# Mutating a minibinder against a Caudoviricetes head-to-tail connector protein

A tryptophan held in a loop is the most distinctive residue of this site on the Caudoviricetes head-to-tail connector protein. The binder is a helical miniprotein of 92 residues. Every structure and binding effect here is a computer prediction, not a measurement.

Target sequence: MSDRIESIVIDALNAYFKPTISDEGSAMIARSILAALKDNRIALVELPEAKENWDGSMTVWPVTQSWRGEPYRDGEVNIRPSDGKIVGNGVSNPCDSPSDARSYAAALLAAAAAAERGDSHE

Starting binder: SLRERLAELIKRRLRHFLKESVQAGGITEEEADELLAQAEKSNLEEVHALAKKVHEEMAAKAKEEGNQELKDAVDENQESVDENEKNIKALN

Modelled complex:
């Protein structure tokens, strides 16, 4: 995860500053940016892709959870049509692992971002 | 197909409920494994019937034993079972 984020930042730096900047320079700047964000309690989170529910009537964000060491995509987050509130379905409490917690958090963040766009003016 | 996707949704909901039921002490891991294996072989109507049967058995056990953790899982699962029934009717 952190390697993927760092690679994305490096690629962005290279796209705008090559050939003036070296690969080593891009990596140093990427690490400095990420360290600064971390030092300021800002986390970068990869959001899941939105999916459709079983009949295509609603957007859902999948949540992966583990059970007995095996990952399952049994949970989901959606924006409830009746009142616009964000709900989790099929998500365990407590979470079995830090990875499960990250998956749920990522789905919640994705749904929140979508709700903010959809709530602006309808 | 819509029938296959609904069957998969019901299986996912059943797996989640079985996980919670095991954690609450309502069913053993071995029994849950057997039910999940049965669910994987099942068509839409069969998996729906299985999910309802498991739900009703855990509801009865929670009431009989006064198991609040299992009761909470059953109460959560009631919404899933009701929605499954509604969704199956919508396919007709």
């Amino acid at each position: 995860m952190s390697d993927r984020i760092e690679s994305i930042v490096i690629d962005a730096l290279n796209a705008y500053f090559k050939p003036t900047i070296s690969d080593e320079g891009s990596a140093m700047i990427a690490r400095s940016i990420l360290a600064a964000l971390k030092d300021n309690r800002i986390a970068l989170v990869e959001l899941p892709e939105a999916k459709e529910n079983w009949d295509g009537s609603m957007t859902v964000w999948p949540v992966t959870q583990s059970w007995r060491g095996e990952p399952y995509r049994d949970g989901e987050v959606n924006i409830r049509p009746s009142d616009g509130k964000i709900v989790g379905n099929g998500v365990s409490n407590p979470c079995d692992s830090p990875s499960d917690a990250r998956s749920y958090a990522a789905a919640l963040l994705a749904a929140a971002a979508a709700a903010e766009r959809g709530d602006s003016h309808e | 197909s819509l029938r296959e996707r609904l069957a998969e949704l019901i299986k996912r909901r059943l797996r989640h409920f079985l996980k919670e039921s095991v954690q609450a002490g309502g069913i053993t891991e071995e029994e849950a494994d057997e039910l999940l294996a049965q669910a994987e072989k099942s068509n839409l109507e069969e998996v729906h019937a299985l999910a309802k049967k498991v739900h009703e058995e855990m509801a009865a056990k929670a009431k009989e034993e006064g198991n609040q953790e299992l009761k909470d899982a059953v109460d959560e699962n009631q919404e899933s079972v009701d929605e499954n029934e509604k969704n199956i009717k919508a396919l007709n």

That tryptophan, target Trp54, meets binder Arg5, Leu6 and Leu9 from helix 1 and Asn87 and Leu91 from helix 4. Helix 1 continues past target Asp74, Gly90 and Asp96, while helix 2 lies against target Trp67 and Arg68. All mutations are in the binder, and each variant is built from and compared with the working design, meaning the best so far.

1. His16Leu+Glu29Lys+Ala32Ile is predicted to bind much more weakly. Originally, His16 hydrogen-bonds to the backbone of target Gly90, Glu29 rests against target Arg68, and Ala32 touches target Trp67. The variant cannot be placed reliably. Leucine cannot make that hydrogen bond and lysine may repel the arginine, but the effects are not separated.

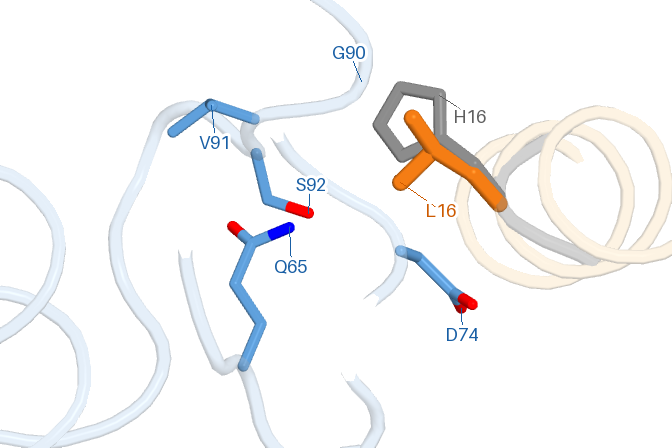
His16Leu overlaid on the earlier pose near target Gly90, Val91 and Ser92, with the old side chain gray, the new one orange and target residues blue. Dashes in these pictures mark polar contacts in a single prediction; the description keeps to bonds found in a majority of the models.

2. With Leu2Lys+Gln23Lys+Glu64Ala, the modelled interface improves, and this becomes the working design. In helix 1, Lys2 keeps the contact with target Asp55 and adds target Trp54, while Lys23 forms a salt bridge to target Asp96, which glutamine only grazed. Position 64, in helix 3, has no stable target contact either way. Elsewhere, binder Glu20 gains a hydrogen bond to target Ser92, and binder Ala32 leaves target Trp67. Placing positive charges near aspartates plausibly helps, though no single mutation can take the credit.

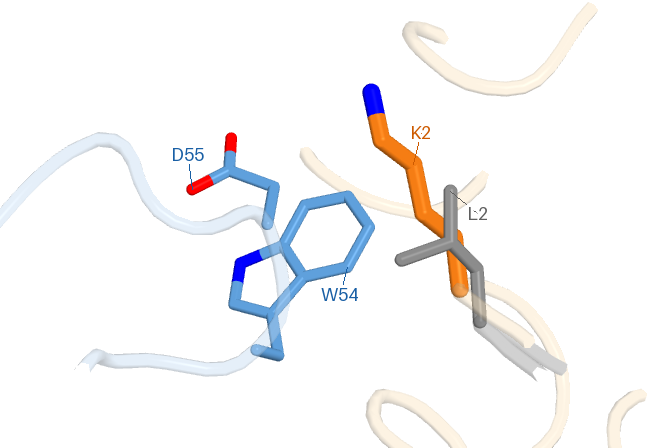
Leu2Lys beside target Trp54 and Asp55.

3. Leu6Asp+Arg15Lys+Lys19Arg is a much poorer predicted binder. Asp6 loses leucine's contact with target Trp54. Lys15 keeps the salt bridge to target Asp74 but gives up target Tyr72, which Arg19 now touches. The binder shifts, and its Lys2 and Arg5 also lose interactions with the tryptophan loop. A carboxylate probably suits that indole poorly.

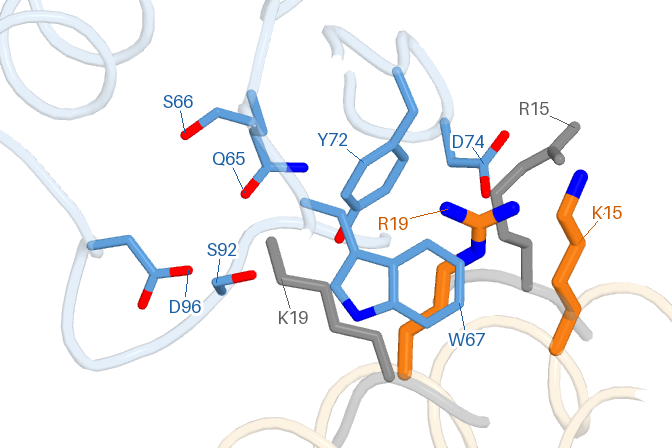
Lys19Arg and Arg15Lys among target Trp67, Tyr72, Asp74 and Asp96.

4. Arg15His alone is predicted to weaken binding greatly. Arg15 lies against target Tyr72 and pairs with target Asp74, and with histidine no dependable binding mode emerges. Being shorter and mostly neutral, histidine likely lacks both the reach and the charge.

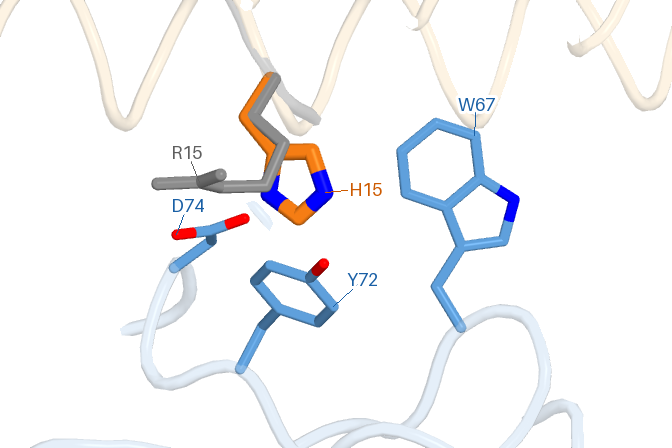
Arg15His superimposed on the earlier pose, with target Trp67, Tyr72 and Asp74.

5. Glu76Ile leaves predicted binding essentially unchanged and is not kept. Binder Glu76, in helix 4, only brushes target Val91, and isoleucine makes no lasting contact, so there seems little to gain or lose.

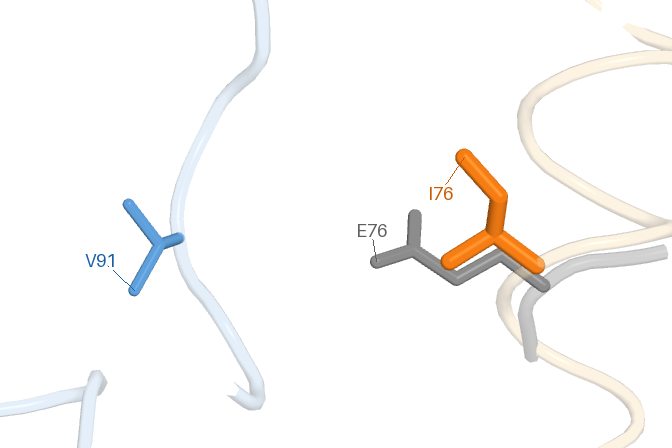
Binder Glu76Ile near target Val91.

6. With His16Gln+Leu36Gln+Leu91Met, the modelled interface deteriorates sharply. In the working design, His16 sits against target Gly90 and Val91, Leu91 touches target Trp54, and Leu36 has no steady partner on the target. The variant's placement is uncertain. Glutamine can hydrogen-bond but may not pack like a flat imidazole, although either leucine mutation could also be responsible.

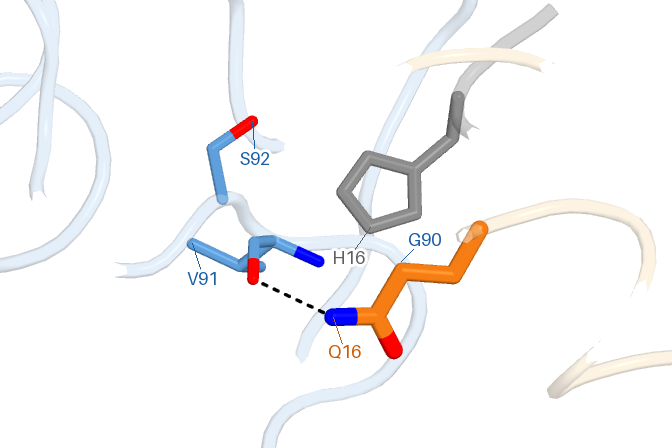
His16Gln beside target Gly90, Val91 and Ser92.

7. Arg15Pro is predicted to bind far more weakly, with no convincing complex. Proline removes the charge that pairs with target Asp74 and probably distorts helix 1 too, since it lacks a backbone amide hydrogen.

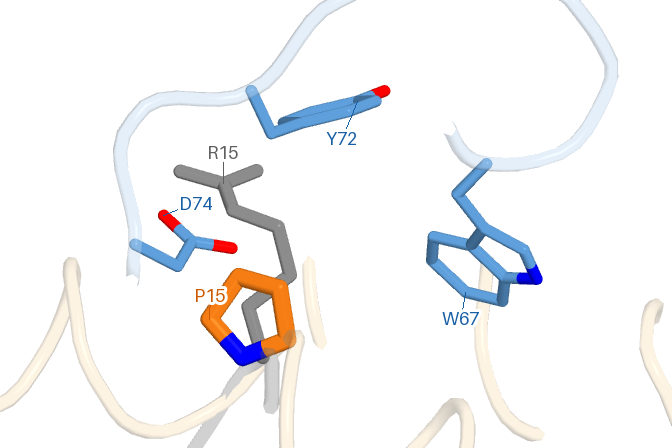
Arg15Pro laid over the earlier pose, near target Trp67, Tyr72 and Asp74.

8. Arg12Met+Arg15Lys+Asp33Thr is predicted to weaken binding substantially. Met12 spreads over target residues 73 to 76, Asn89 and Gly90, Lys15 lies against target Trp67 and Tyr72, and Thr33 hydrogen-bonds to target Trp67. However, the old side chains' salt bridges to target Glu76, Asp74 and Arg68 disappear, as does binder His16's hydrogen bond. The new contacts, including a salt bridge from binder Glu8 to target Arg73, apparently cannot compensate.

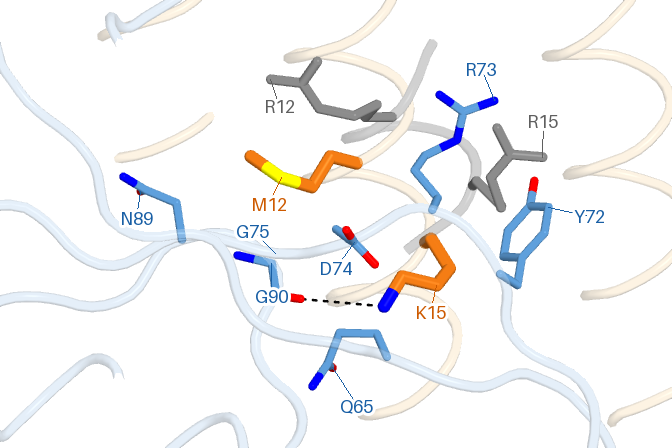
Arg12Met and Arg15Lys around target Tyr72, Arg73, Asp74 and Gly90.

9. Glu29Asn is predicted to bind more tightly and joins the working design. This helix 2 residue trades its salt bridge with target Arg68 for a hydrogen bond while staying packed against it, and binder Ala32 regains target Trp67. The shorter side chain may let the helix settle more snugly, which could outweigh the lost charge pair.

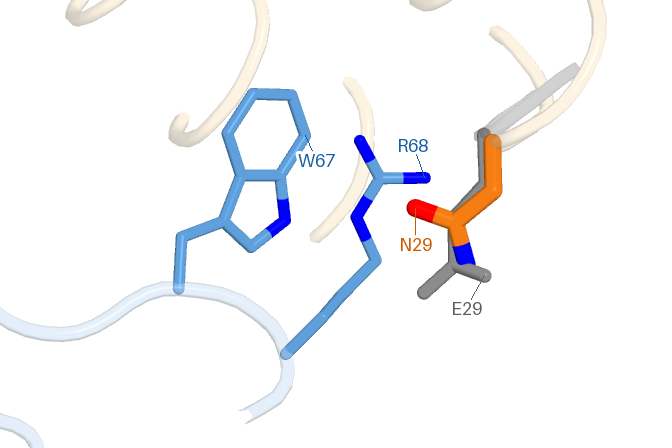
Glu29Asn next to target Trp67 and Arg68.

10. His16Lys makes a far poorer predicted binder. Histidine hydrogen-bonds to the backbone of target Gly90 and nestles against target Val91, whereas the lysine variant has no trustworthy placement. Together with the leucine and glutamine variants, this suggests that the loop favors a compact ring able to pack and hydrogen-bond at once.

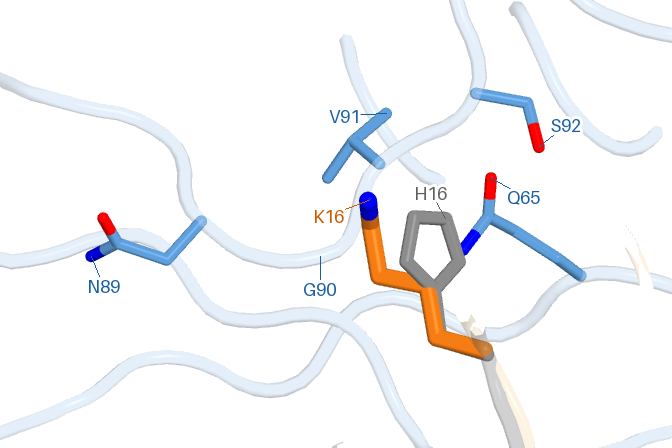
His16Lys overlaid on the earlier pose beside target Gly90, Val91 and Ser92.

11. For Leu6Asn+Leu9Gln+Glu20Arg, the modelled interface deteriorates severely. Both leucines had covered target Trp54, and Glu20 had hydrogen-bonded to target Ser92. The new complex is too uncertain to read, but polar amides are probably poor substitutes for hydrophobic packing around an indole.

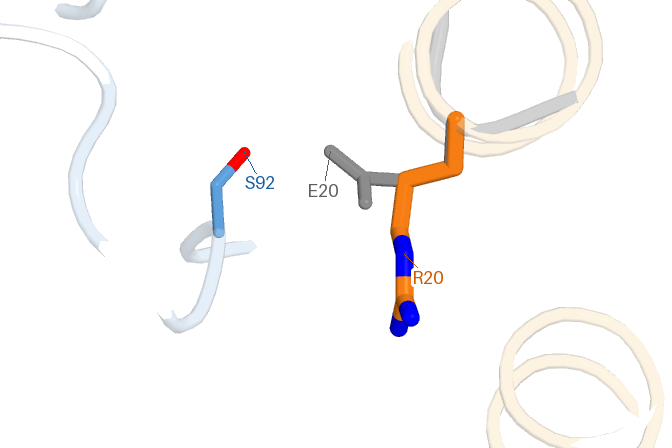
Glu20Arg mapped onto the earlier pose near target Ser92.

12. Lys2Pro+Arg5His+Glu20Thr is predicted to bind more weakly. His5 preserves arginine's packing and hydrogen bond to the backbone of target Trp54, and Pro2 still touches that tryptophan. Pro2 loses target Asp55, however, and Thr20 loses the bond to target Ser92. Either loss might explain the decline.

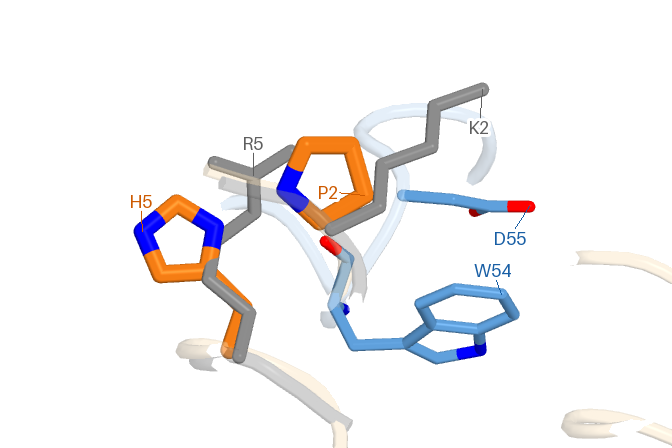
Arg5His and Lys2Pro with target Trp54 and Asp55.

13. Arg15Tyr+Lys19Leu+Leu91Met is a much poorer predicted binder and finds no reliable docking position. Arg15 and Lys19 had paired with target Asp74 and Asp96, while Leu91 only skims target Trp54 in the working design. Removing the positive charges seems the likelier cause.

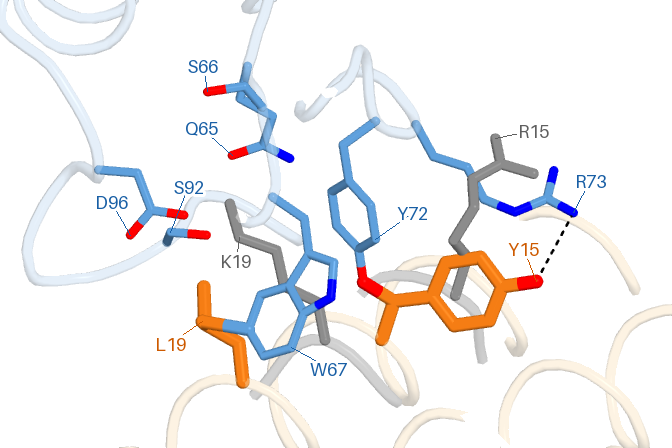
Arg15Tyr and Lys19Leu near target Ser66, Trp67, Tyr72 and Asp96.

14. Leu6Trp+Ala32Val+Asn87Leu is predicted to weaken binding markedly. Leu6 and Asn87 had packed against target Trp54, and Ala32 against target Trp67. Extra bulk may crowd these tryptophans, but without a credible model of the complex that remains a guess.

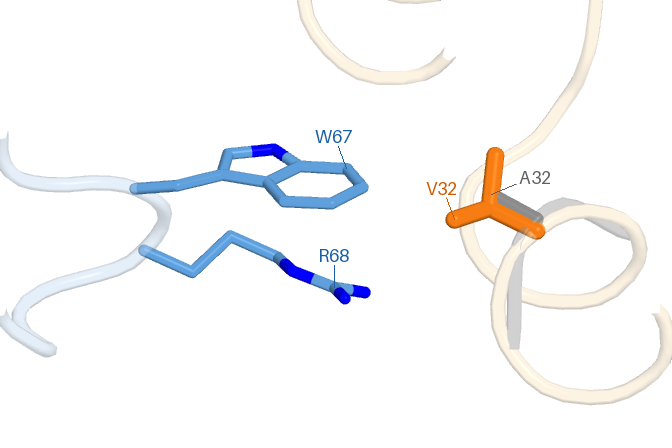
Ala32Val superimposed on the earlier pose by target Trp67 and Arg68.

15. Arg15Gln+Ala32Gln+Glu76Asp is predicted to bind far more weakly, and its position on the target is unresolved. Neutral Gln15 cannot form the salt bridge to target Asp74, and Gln32 may be too large where alanine met target Trp67. Binder position 76, hardly touching the target, probably matters less.

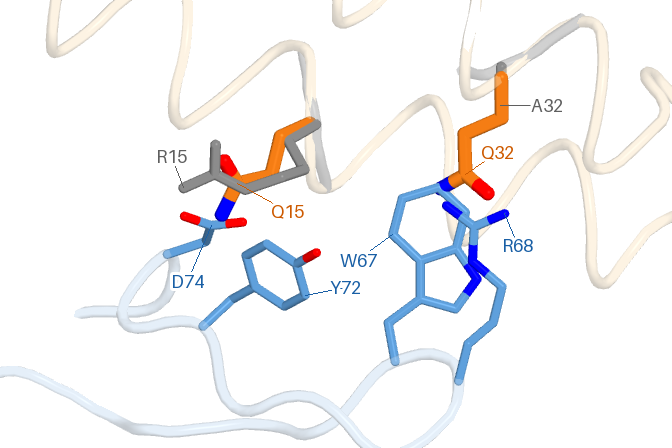
Arg15Gln and Ala32Gln laid over the earlier pose, with target Trp67, Arg68, Tyr72 and Asp74.

16. With Lys19Tyr, the modelled interface deteriorates greatly. Tyrosine keeps contact with target Trp67 and adds target Tyr72, but forfeits lysine's salt bridge to target Asp96 and hydrogen bond to the backbone of target Ser66. Binder Arg15 and Ala32 also leave target Trp67, although binder Lys23 reaches it. Aromatic packing appears not to replace the amine's polar interactions.

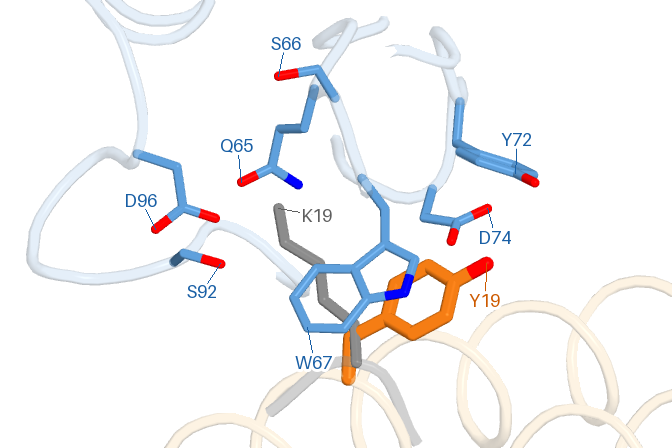
Lys19Tyr among target Ser66, Trp67, Tyr72 and Asp96.

17. Asn29Gln gives a much poorer predicted binder. Glutamine touches target Trp67 and Arg68 but lacks asparagine's hydrogen bond to the latter, and binder Arg15 and Ala32 lose target Trp67. One extra methylene seemingly misplaces the amide and disturbs the neighboring packing.

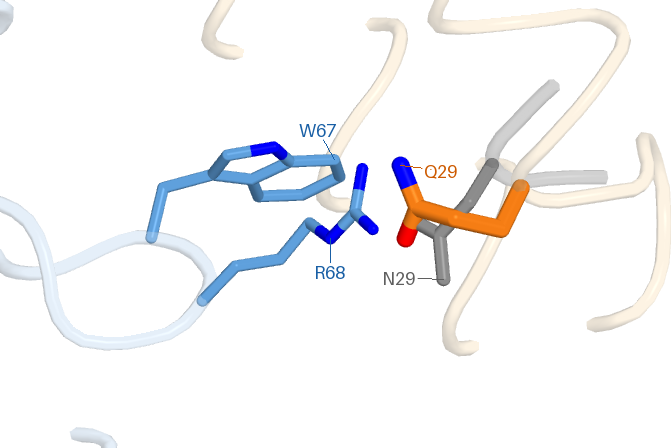
Asn29Gln beside target Trp67 and Arg68.

18. Leu9Met is predicted to bind about as well as the working design and is not adopted. Methionine lies against target Trp54 as leucine does, suggesting that a similarly sized hydrophobic side chain suffices.

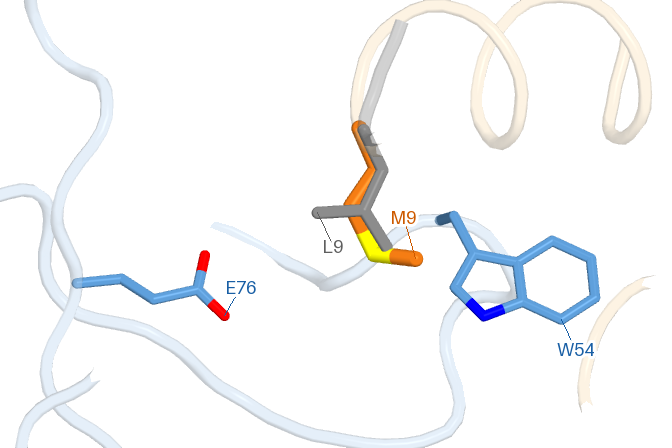
Leu9Met with target Trp54 and Glu76.

The best design overall carries Leu2Lys+Gln23Lys+Glu29Asn+Glu64Ala. It is a far better predicted binder than the starting design, and its interface is modelled with confidence.

Final binder: SKRERLAELIKRRLRHFLKESVKAGGITNEEADELLAQAEKSNLEEVHALAKKVHEEMAAKAKAEGNQELKDAVDENQESVDENEKNIKALN

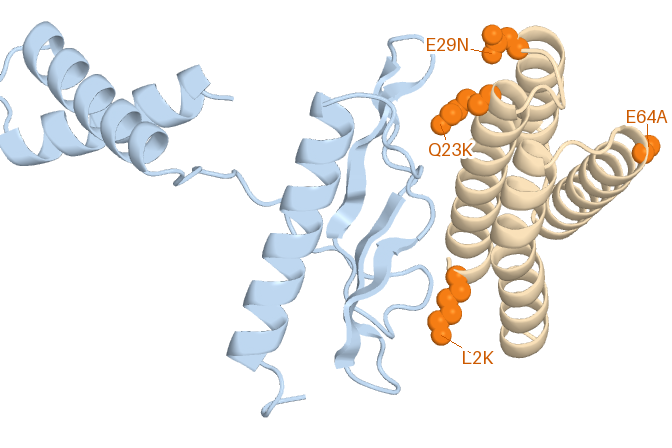
The final complex, with the target pale blue, the binder pale orange and the side chains of Leu2Lys+Gln23Lys+Glu29Asn+Glu64Ala as orange spheres.

Against this target, the predictions favor a helix 1 built around Arg15, His16 and Lys19, each sensitive to a single mutation. Arg15 supplies a long cation for target Asp74 and the nearby aromatics, His16 a hydrogen-bonding ring for target Gly90, and Lys19 an amine for target Ser66 and Asp96. Lysines at binder positions 2 and 23 are favored too, though only tested together and alongside Glu64Ala.

Around target Trp54, the models favor medium-sized hydrophobic residues: leucine at binder position 6, and leucine or methionine at 9. Facing target Trp67 and Arg68, they favor the binder's short Asn29 and, on the weaker evidence of combined mutations, a small Ala32 and an acidic Asp33. They argue against trading the central salt bridges for more packing, putting proline in the middle of helix 1, lengthening the amide at position 29 and, more tentatively, placing polar or oversized residues at position 6.